Designing a nanobody against an actinomycete DUF1844 protein

The target is a DUF1844 domain-containing protein from Actinomycetes, and the sequence used here may be just one domain of it. The site is mostly helical, with loop residues along one edge. The binder is a nanobody (VHH), numbered sequentially along its chain rather than by an antibody scheme, and the target is numbered the same way.

Target sequence: MAQEPHSTSATRDLMRLSAVEILGAHATDLMTAAAVKLGLFENTEEEQDLAEARILIEALAGLINAAAPQLGHHHAAPLRDGLSTLQKAFREAQEIPDPPGEGPGEGQSRRR

Starting nanobody: EVQLVESGGGLVQAGGSLRLSCVASGITSLSPFFAWYRQPPGNERDWVATILSKKTYYADSVKGRFTVSRDNAKNTLYLQMNSLEPEDTATYYCWDFGREIWGQGTLVTVSS

Predicted complex (target, then binder):
């Protein structure tokens, strides 16, 4: 039986997941998307788009910063490590790197 | 079902070398984003090294001694560990950022 009213099925899937699982899945999607836009997959090297990568890395940083207290150290630490790696890769891809502290996601760790 | 399986651990004398392998089974590895972590006895998991496609990044404590690499044809991630110290004793895990899965770990014991 392959029927799928998208809204109903999506709602049931979300009802079975914890917030931690949902946030983790979205964070990893953003990490993967950012790596794609950095042209870091073999089949994406010619499609590097730093403007798009910046947007995704910025969004990822915001998600991690907001969610980290709720995720706990065990889940948040690998996400922060992945973010840090993407930020380094972004800086390495720039012809003229952003000044320290001015790269994507670097300002979101600042306290307001 | 996707699984990561680490191997290559064992007992080695200080100053020695080991090569760890992490084989991804059940799929082709679509994510370029992998890391090695280690968990010393009685401690939390610590980040060791990350590979993002062709780019590699290392914790300060292992920089210059450890080298991460990958063989895409074999879906295998490697960690070459040289100049091992007793402080490197830990269970070593590989981590796939794109799927949020850990391997089962392989124990490395460095004797003095």
């Amino acid at each position: 039986m392959a029927q799928e009213p998208h809204s109903t099925s999506a709602t049931r899937d979300l009802m079975r997941l914890s917030a931690v699982e949902i946030l983790g899945a979205h964070a990893t999607d953003l990490m993967t998307a950012a790596a794609v836009k950095l042209g870091l997959f073999e089949n994406t090297e010619e499609e590097q788009d730093l403007a798009e990568a910046r947007i995704l890395i910025e969004a990822l940083a915001g998600l991690i910063n907001a969610a980290a207290p709720q995720l706990g150290h065990h889940h948040a630490a690998p996400l922060r490590d992945g973010l840090s790696t993407l930020q380094k890769a972004f800086r390495e891809a720039q012809e003229i790197p952003d000044p320290p502290g001015e790269g994507p996601g670097e300002g979101q760790s600042r306290r307001r | 079902e996707v699984q990561l399986v680490e191997s290559g651990g064992g007992l080695v004398q200080a100053g020695g070398s080991l090569r760890l392998s992490c084989v991804a089974s059940g799929i082709t590895s679509l994510s370029p984003f992998f890391a090695w972590y280690r968990q010393p006895p009685g401690n939390e998991r610590d980040w060791v090294a990350t590979i993002l496609s062709k780019k590699t990044y290392y914790a300060d404590s292992v920089k210059g001694r450890f080298t991460v690499s990958r063989d895409n044809a074999k879906n295998t991630l490697y960690l070459q560990m040289n100049s091992l110290e007793p402080e490197d004793t830990a269970t070593y895990y590989c981590w796939d950022f794109g799927r949020e899965i850990w391997g089962q770990g392989t124990l490395v014991t460095v004797s003095s």

On the target, the site takes in a helical stretch from E21 to A35, the loop residues L40 and F41, and a second helical stretch from H73 to E92. All structures and mutation effects described here are computational predictions, not measurements. Each trial is made on, and compared with, the best design so far, called the template.

Trial 1 makes G98→I in the binder's CDR3, where glycine only grazes target T28 and T32. The mutation is predicted to stabilize the complex. I98 rests against target T32, while binder F97 gains contact with target D81 and binder E100 gains a hydrogen bond to target T28. The branched side chain probably covers surface that glycine leaves bare, and it may also stiffen the loop. This design becomes the template.

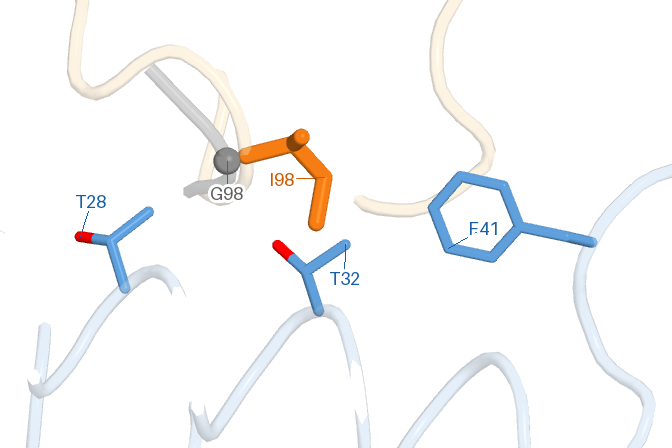
G98→I is shown near target T28, T32 and F41, with the old residue gray, the new side chain orange and target residues blue. Each close-up shows one of several predicted models, with close polar atoms joined by dashes; the text counts only contacts that most of the models share.

Trial 2 tests F33→L in CDR1. The phenylalanine lies against target M31, G82, T85 and L86, spanning both helical stretches. Predicted binding is much weaker. L33 holds no consistent contact with the target, which suggests that leucine, although hydrophobic, lacks the reach and flat face to fill this spot.

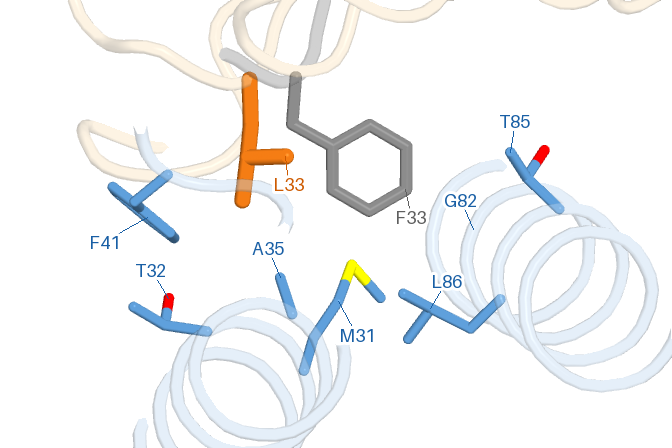
F33→L is shown with target M31, G82, T85 and L86.

Trial 3 replaces the same ring, and its contacts with target M31, G82, T85 and L86, through F33→D. This is predicted to destabilize the complex severely, and no reliable binding arrangement emerges. A short, charged side chain would be costly to bury beside methionine and leucine.

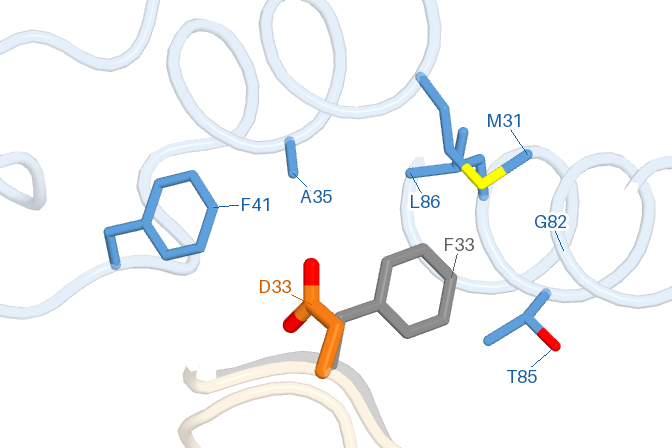
F33→D is shown among target M31, A35, G82, T85 and L86.

Trial 4 combines F33→V, at the M31 and L86 patch of the target, with Y57→H in CDR2. The tyrosine lies along target T85, K88 and E92 and hydrogen-bonds to E92. The pair gives far weaker predicted binding, and the nanobody cannot be placed with confidence. Both replacements are smaller and may leave gaps, but their effects cannot be separated.

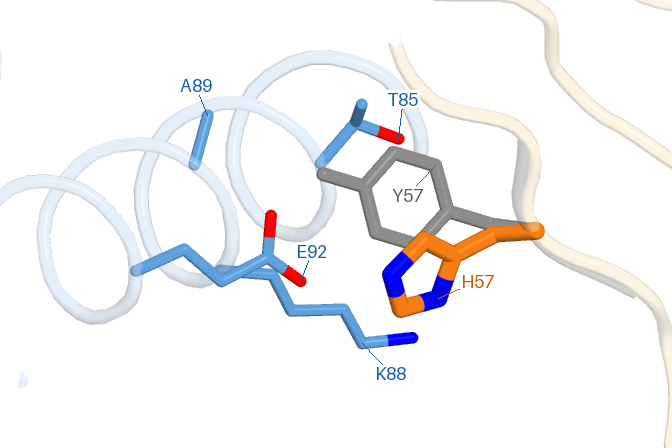
Y57→H is shown near target T85, K88 and E92, with the variant overlaid on the template's pose.

Trial 5 makes F33→I, again exchanging the ring that meets target M31, G82, T85 and L86. A large loss of predicted binding follows. I33 touches target L40 instead, as does binder P32, and binder Y37 loses target P78. Isoleucine seems unable to fill the original space, and the interface shifts around it.

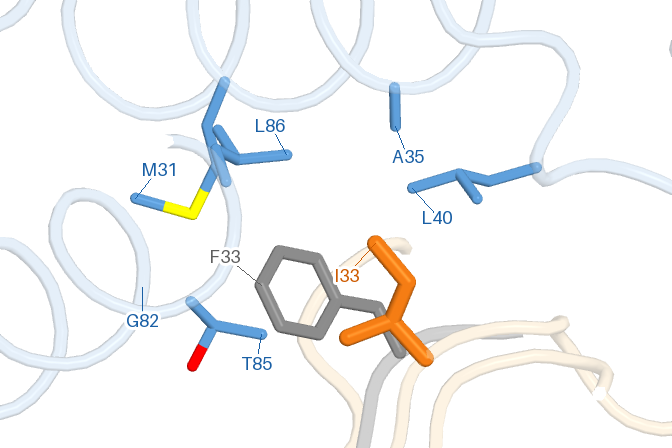
F33→I is shown with target M31, L40, G82, T85 and L86.

Trial 6 makes two CDR2 mutations, K55→G and Y57→F. K55 touches target L40 and A89 and forms a salt bridge with E92, the same glutamate that accepts a hydrogen bond from Y57. Together they are predicted to destabilize the complex greatly. G55 makes no lasting contact, and F57 sits on target T85 and A89. Losing both polar links to E92 is a plausible cause, though neither mutation is isolated.

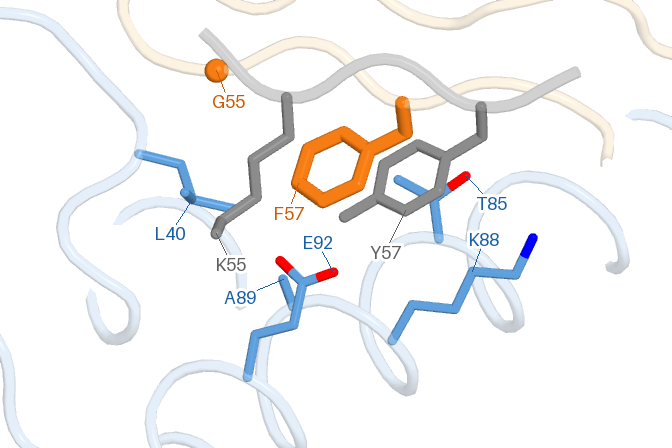
K55→G and Y57→F are shown beside target L40, T85, A89 and E92.

Trial 7, F33→Y, adds a hydroxyl to the ring lying on target M31, G82, T85 and L86. Predicted binding falls sharply. Y33 hydrogen-bonds to the backbone of target G82 but loses the packing that phenylalanine had. The polar tip probably pulls the ring out of position, so aromatic character alone is not enough here.

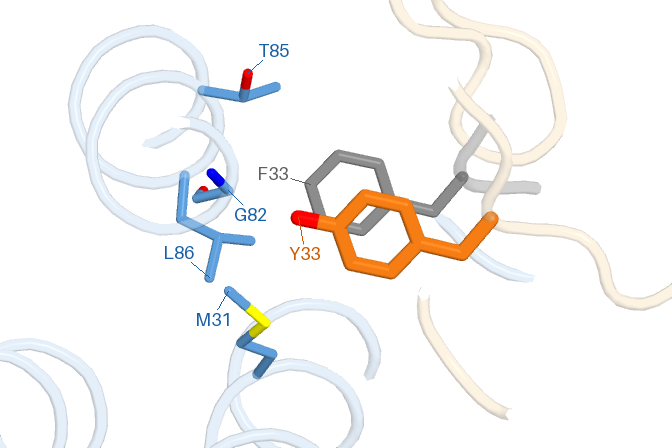
F33→Y is shown with target M31, G82, T85 and L86.

Trial 8 pairs P32→M in CDR1 with Y57→L. The proline rests on target F41, and the tyrosine on T85, K88 and E92. The complex is predicted to be much less stable. M32 only brushes F41, while L57 keeps T85 and K88 but has no link to E92. Either loss could matter, as could removing proline's restraint on the loop.

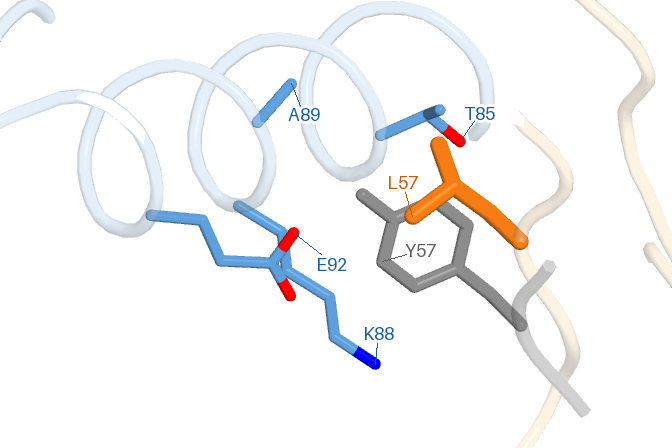
Y57→L is shown beside target T85, K88, A89 and E92.

Trial 9 combines F33→I with Y57→F, altering the ring against target M31 and L86 and the hydroxyl bonded to target E92. Predicted binding is far weaker. I33 has no stable contact, and F57 retains target T85 and K88 but not E92. F33→I alone already causes a large predicted loss, so this says little about Y57→F itself.

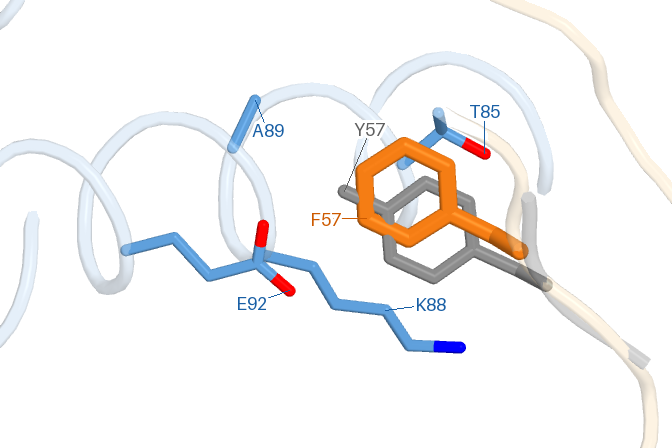
Y57→F is shown with target T85, K88, A89 and E92.

Trial 10 makes L52→G in CDR2 and F97→Y in CDR3. L52 contacts target L40 and T85, and F97 contacts M31, D81 and G82. The mutations are predicted to destabilize the complex heavily, leaving no dependable pose. Removing the leucine may open a gap, and the added hydroxyl may fit poorly near M31, but neither can be singled out.

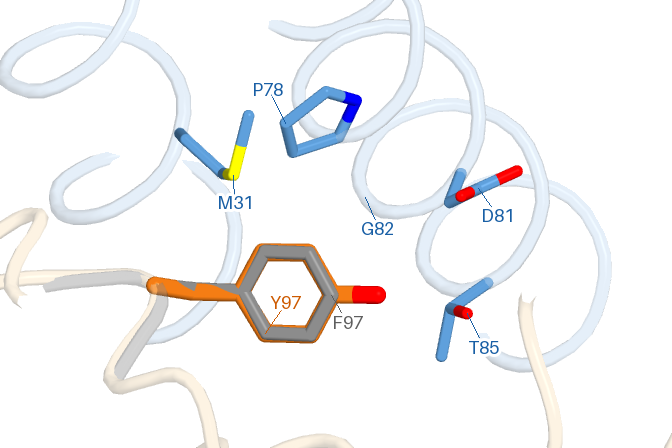
F97→Y is shown near target M31, P78, D81 and G82, with the variant overlaid on the template's pose.

Trial 11 tests T50→M at a CDR2 position that touches target T85. Predicted binding is weaker. M50 keeps T85 and reaches target D81, while binder K55 loses target A89. The contacts do not clearly explain the loss, though the longer side chain may crowd this part of the interface.

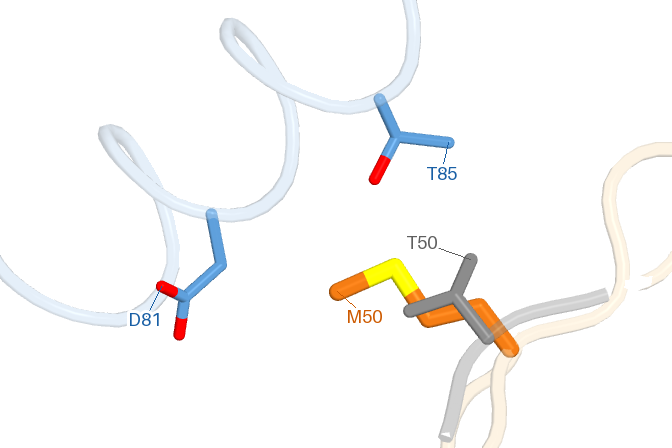
T50→M is shown beside target D81 and T85.

Trial 12, F97→W, enlarges the CDR3 ring that meets target M31, D81 and G82. The result is a large drop in predicted stability. W97 contacts target M31, P78 and G82, and a few contacts appear elsewhere, but binder F33 loses G82 and T85. Positions 33 and 97 share the surface around target M31 and G82, so the bigger ring probably displaces its neighbor.

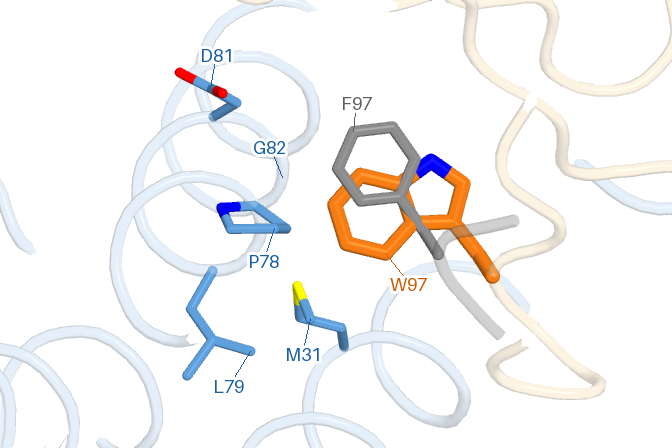
F97→W is shown with target M31, P78, D81 and G82.

Trial 13 changes both rings on target M31 and G82, through F33→I and F97→L. Predicted binding is much weaker, with no trustworthy placement of the binder. The smaller side chains presumably leave this surface underfilled, although F33→I is damaging enough alone that the effect of L97 stays unknown.

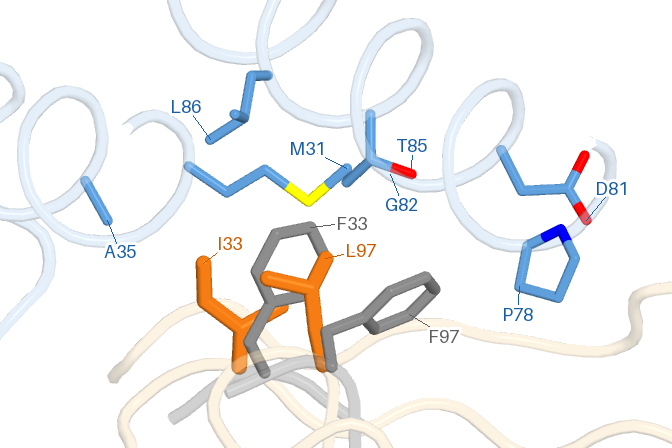
F33→I and F97→L are shown around target M31, G82, T85 and L86.

Trial 14 makes T50→Y, replacing the threonine next to target T85. This is predicted to destabilize the complex substantially. Y50 touches target D81, G82 and T85 and hydrogen-bonds to the backbone of P78. Meanwhile binder F33 leaves G82, T85 and L86 for T32, A35 and F41. The tyrosine appears to win its contacts by pushing F33 aside. Along with T50→M, this suggests that position 50 has little spare room.

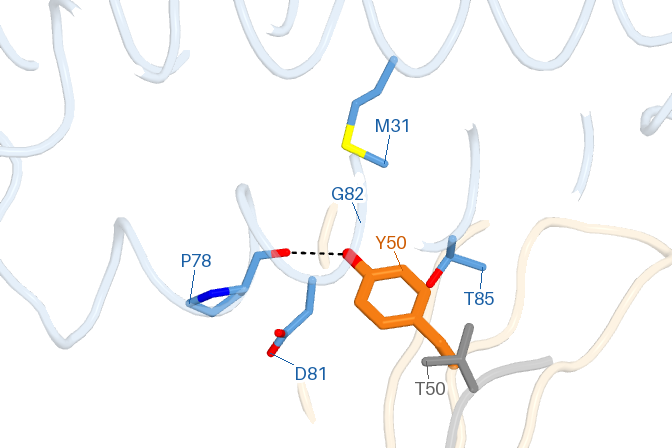
T50→Y is shown among target P78, D81, G82 and T85.

Trial 15 tests I98→Y, where isoleucine rests on target T32. Predicted binding weakens. Y98 still touches T32, but binder F97 loses target D81 and binder K55 loses target A89. The ring adds no new partner and may seat CDR3 less well than the compact isoleucine does.

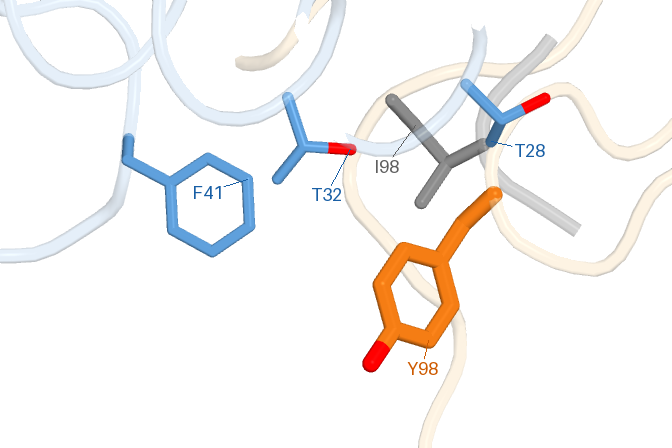
I98→Y is shown near target T28, T32 and F41.

Trial 16 makes F33→W at the patch formed by target M31, G82, T85 and L86. Predicted binding is stronger. W33 keeps all of these partners, and binder L52 gains target F41, although binder Y37, T50 and S53 lose their packing against P78, T85 and L40, respectively. The broad indole probably fills the space more completely, without the projecting hydroxyl of tyrosine. This design, carrying I98 and W33, becomes the template.

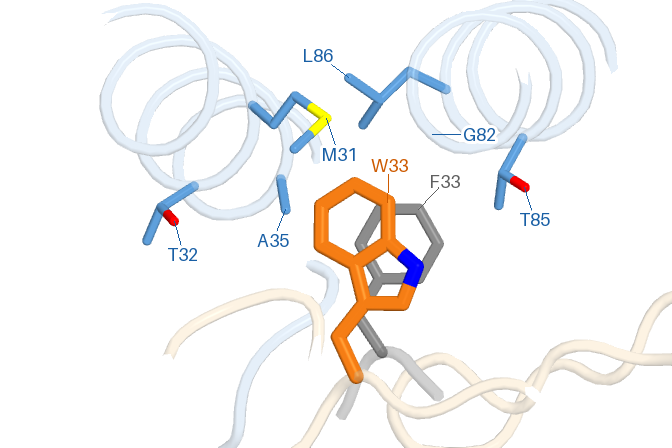
F33→W is shown with target M31, G82, T85 and L86.

Trial 17 combines S53→G in CDR2 with E100→R in CDR3. S53 hydrogen-bonds to the backbone of target L40, while E100 touches and hydrogen-bonds to target T28. The pair is predicted to stabilize the complex. G53 is left with only a glancing contact to L40. R100 keeps a hydrogen bond to T28 and extends over target G24 and A25, and binder F97 gains target P78. Arginine's reach along the helix could explain the gain, but glycine may also relax CDR2, and neither is tested alone. Both mutations join the template.

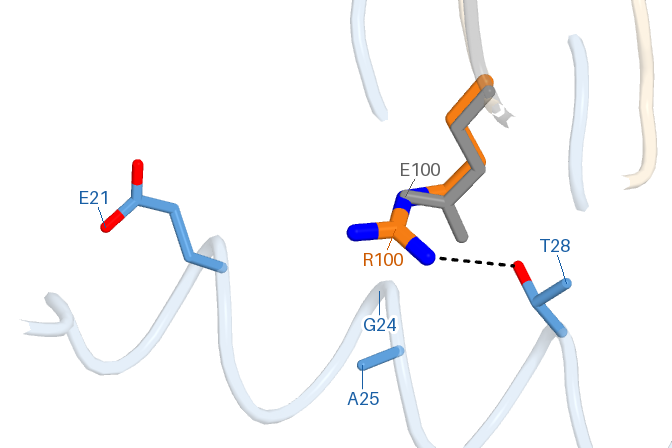
E100→R is shown beside target E21, G24, A25 and T28.

Trial 18 makes W33→K and R100→M. W33 lies on target M31, G82, T85 and L86, and R100 covers G24, A25 and T28, with a hydrogen bond to T28. Predicted binding is far weaker, and no convincing pose remains. Lysine would put a charge into a largely nonpolar patch, and methionine cannot donate arginine's hydrogen bond, so both may contribute.

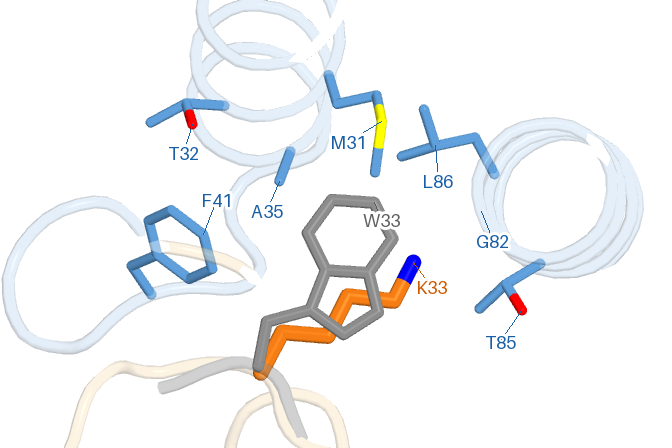
W33→K is shown near target M31, G82, T85 and L86, with the variant overlaid on the template's pose.

The best design overall is the one from trial 17, which carries F33→W, S53→G, G98→I and E100→R. Its predicted binding is much stronger than that of the starting nanobody, and its interface is modelled with confidence.

Final nanobody: EVQLVESGGGLVQAGGSLRLSCVASGITSLSPWFAWYRQPPGNERDWVATILGKKTYYADSVKGRFTVSRDNAKNTLYLQMNSLEPEDTATYYCWDFIRRIWGQGTLVTVSS

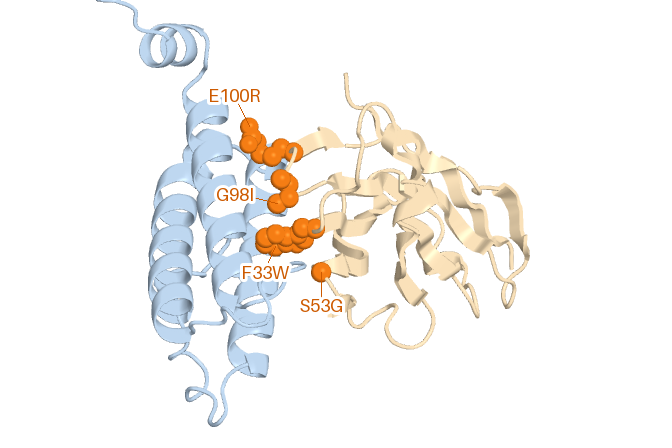
The whole final complex is shown with the target pale blue, the binder pale orange and the side chains that differ from the start as orange spheres.

Against this target, the predictions favor a large, mostly nonpolar aromatic side chain at binder position 33, lying on target M31, G82, T85 and L86. Tryptophan does best and phenylalanine next, while leucine, isoleucine, aspartate and tyrosine each fare much worse. The nearby positions should leave that ring room, with phenylalanine rather than tryptophan at 97 and threonine rather than methionine or tyrosine at 50. At 98, isoleucine against target T32 is preferred to glycine or tyrosine. Arginine at 100, along target G24, A25 and T28, is favored in combination with glycine at 53.

Around this core, the favored design keeps binder K55 and Y57 as polar partners for target E92, and binder P32 and L52 as nonpolar partners for the L40 and F41 loop. The evidence for these comes only from paired mutations. Binder Y37 and W47 meet target D81, and W95 and W102 meet target P78, but none of them is varied. Above all, the predictions argue against shrinking position 33, giving it a charge or a hydroxyl, or adding nearby bulk that gains contacts by displacing it.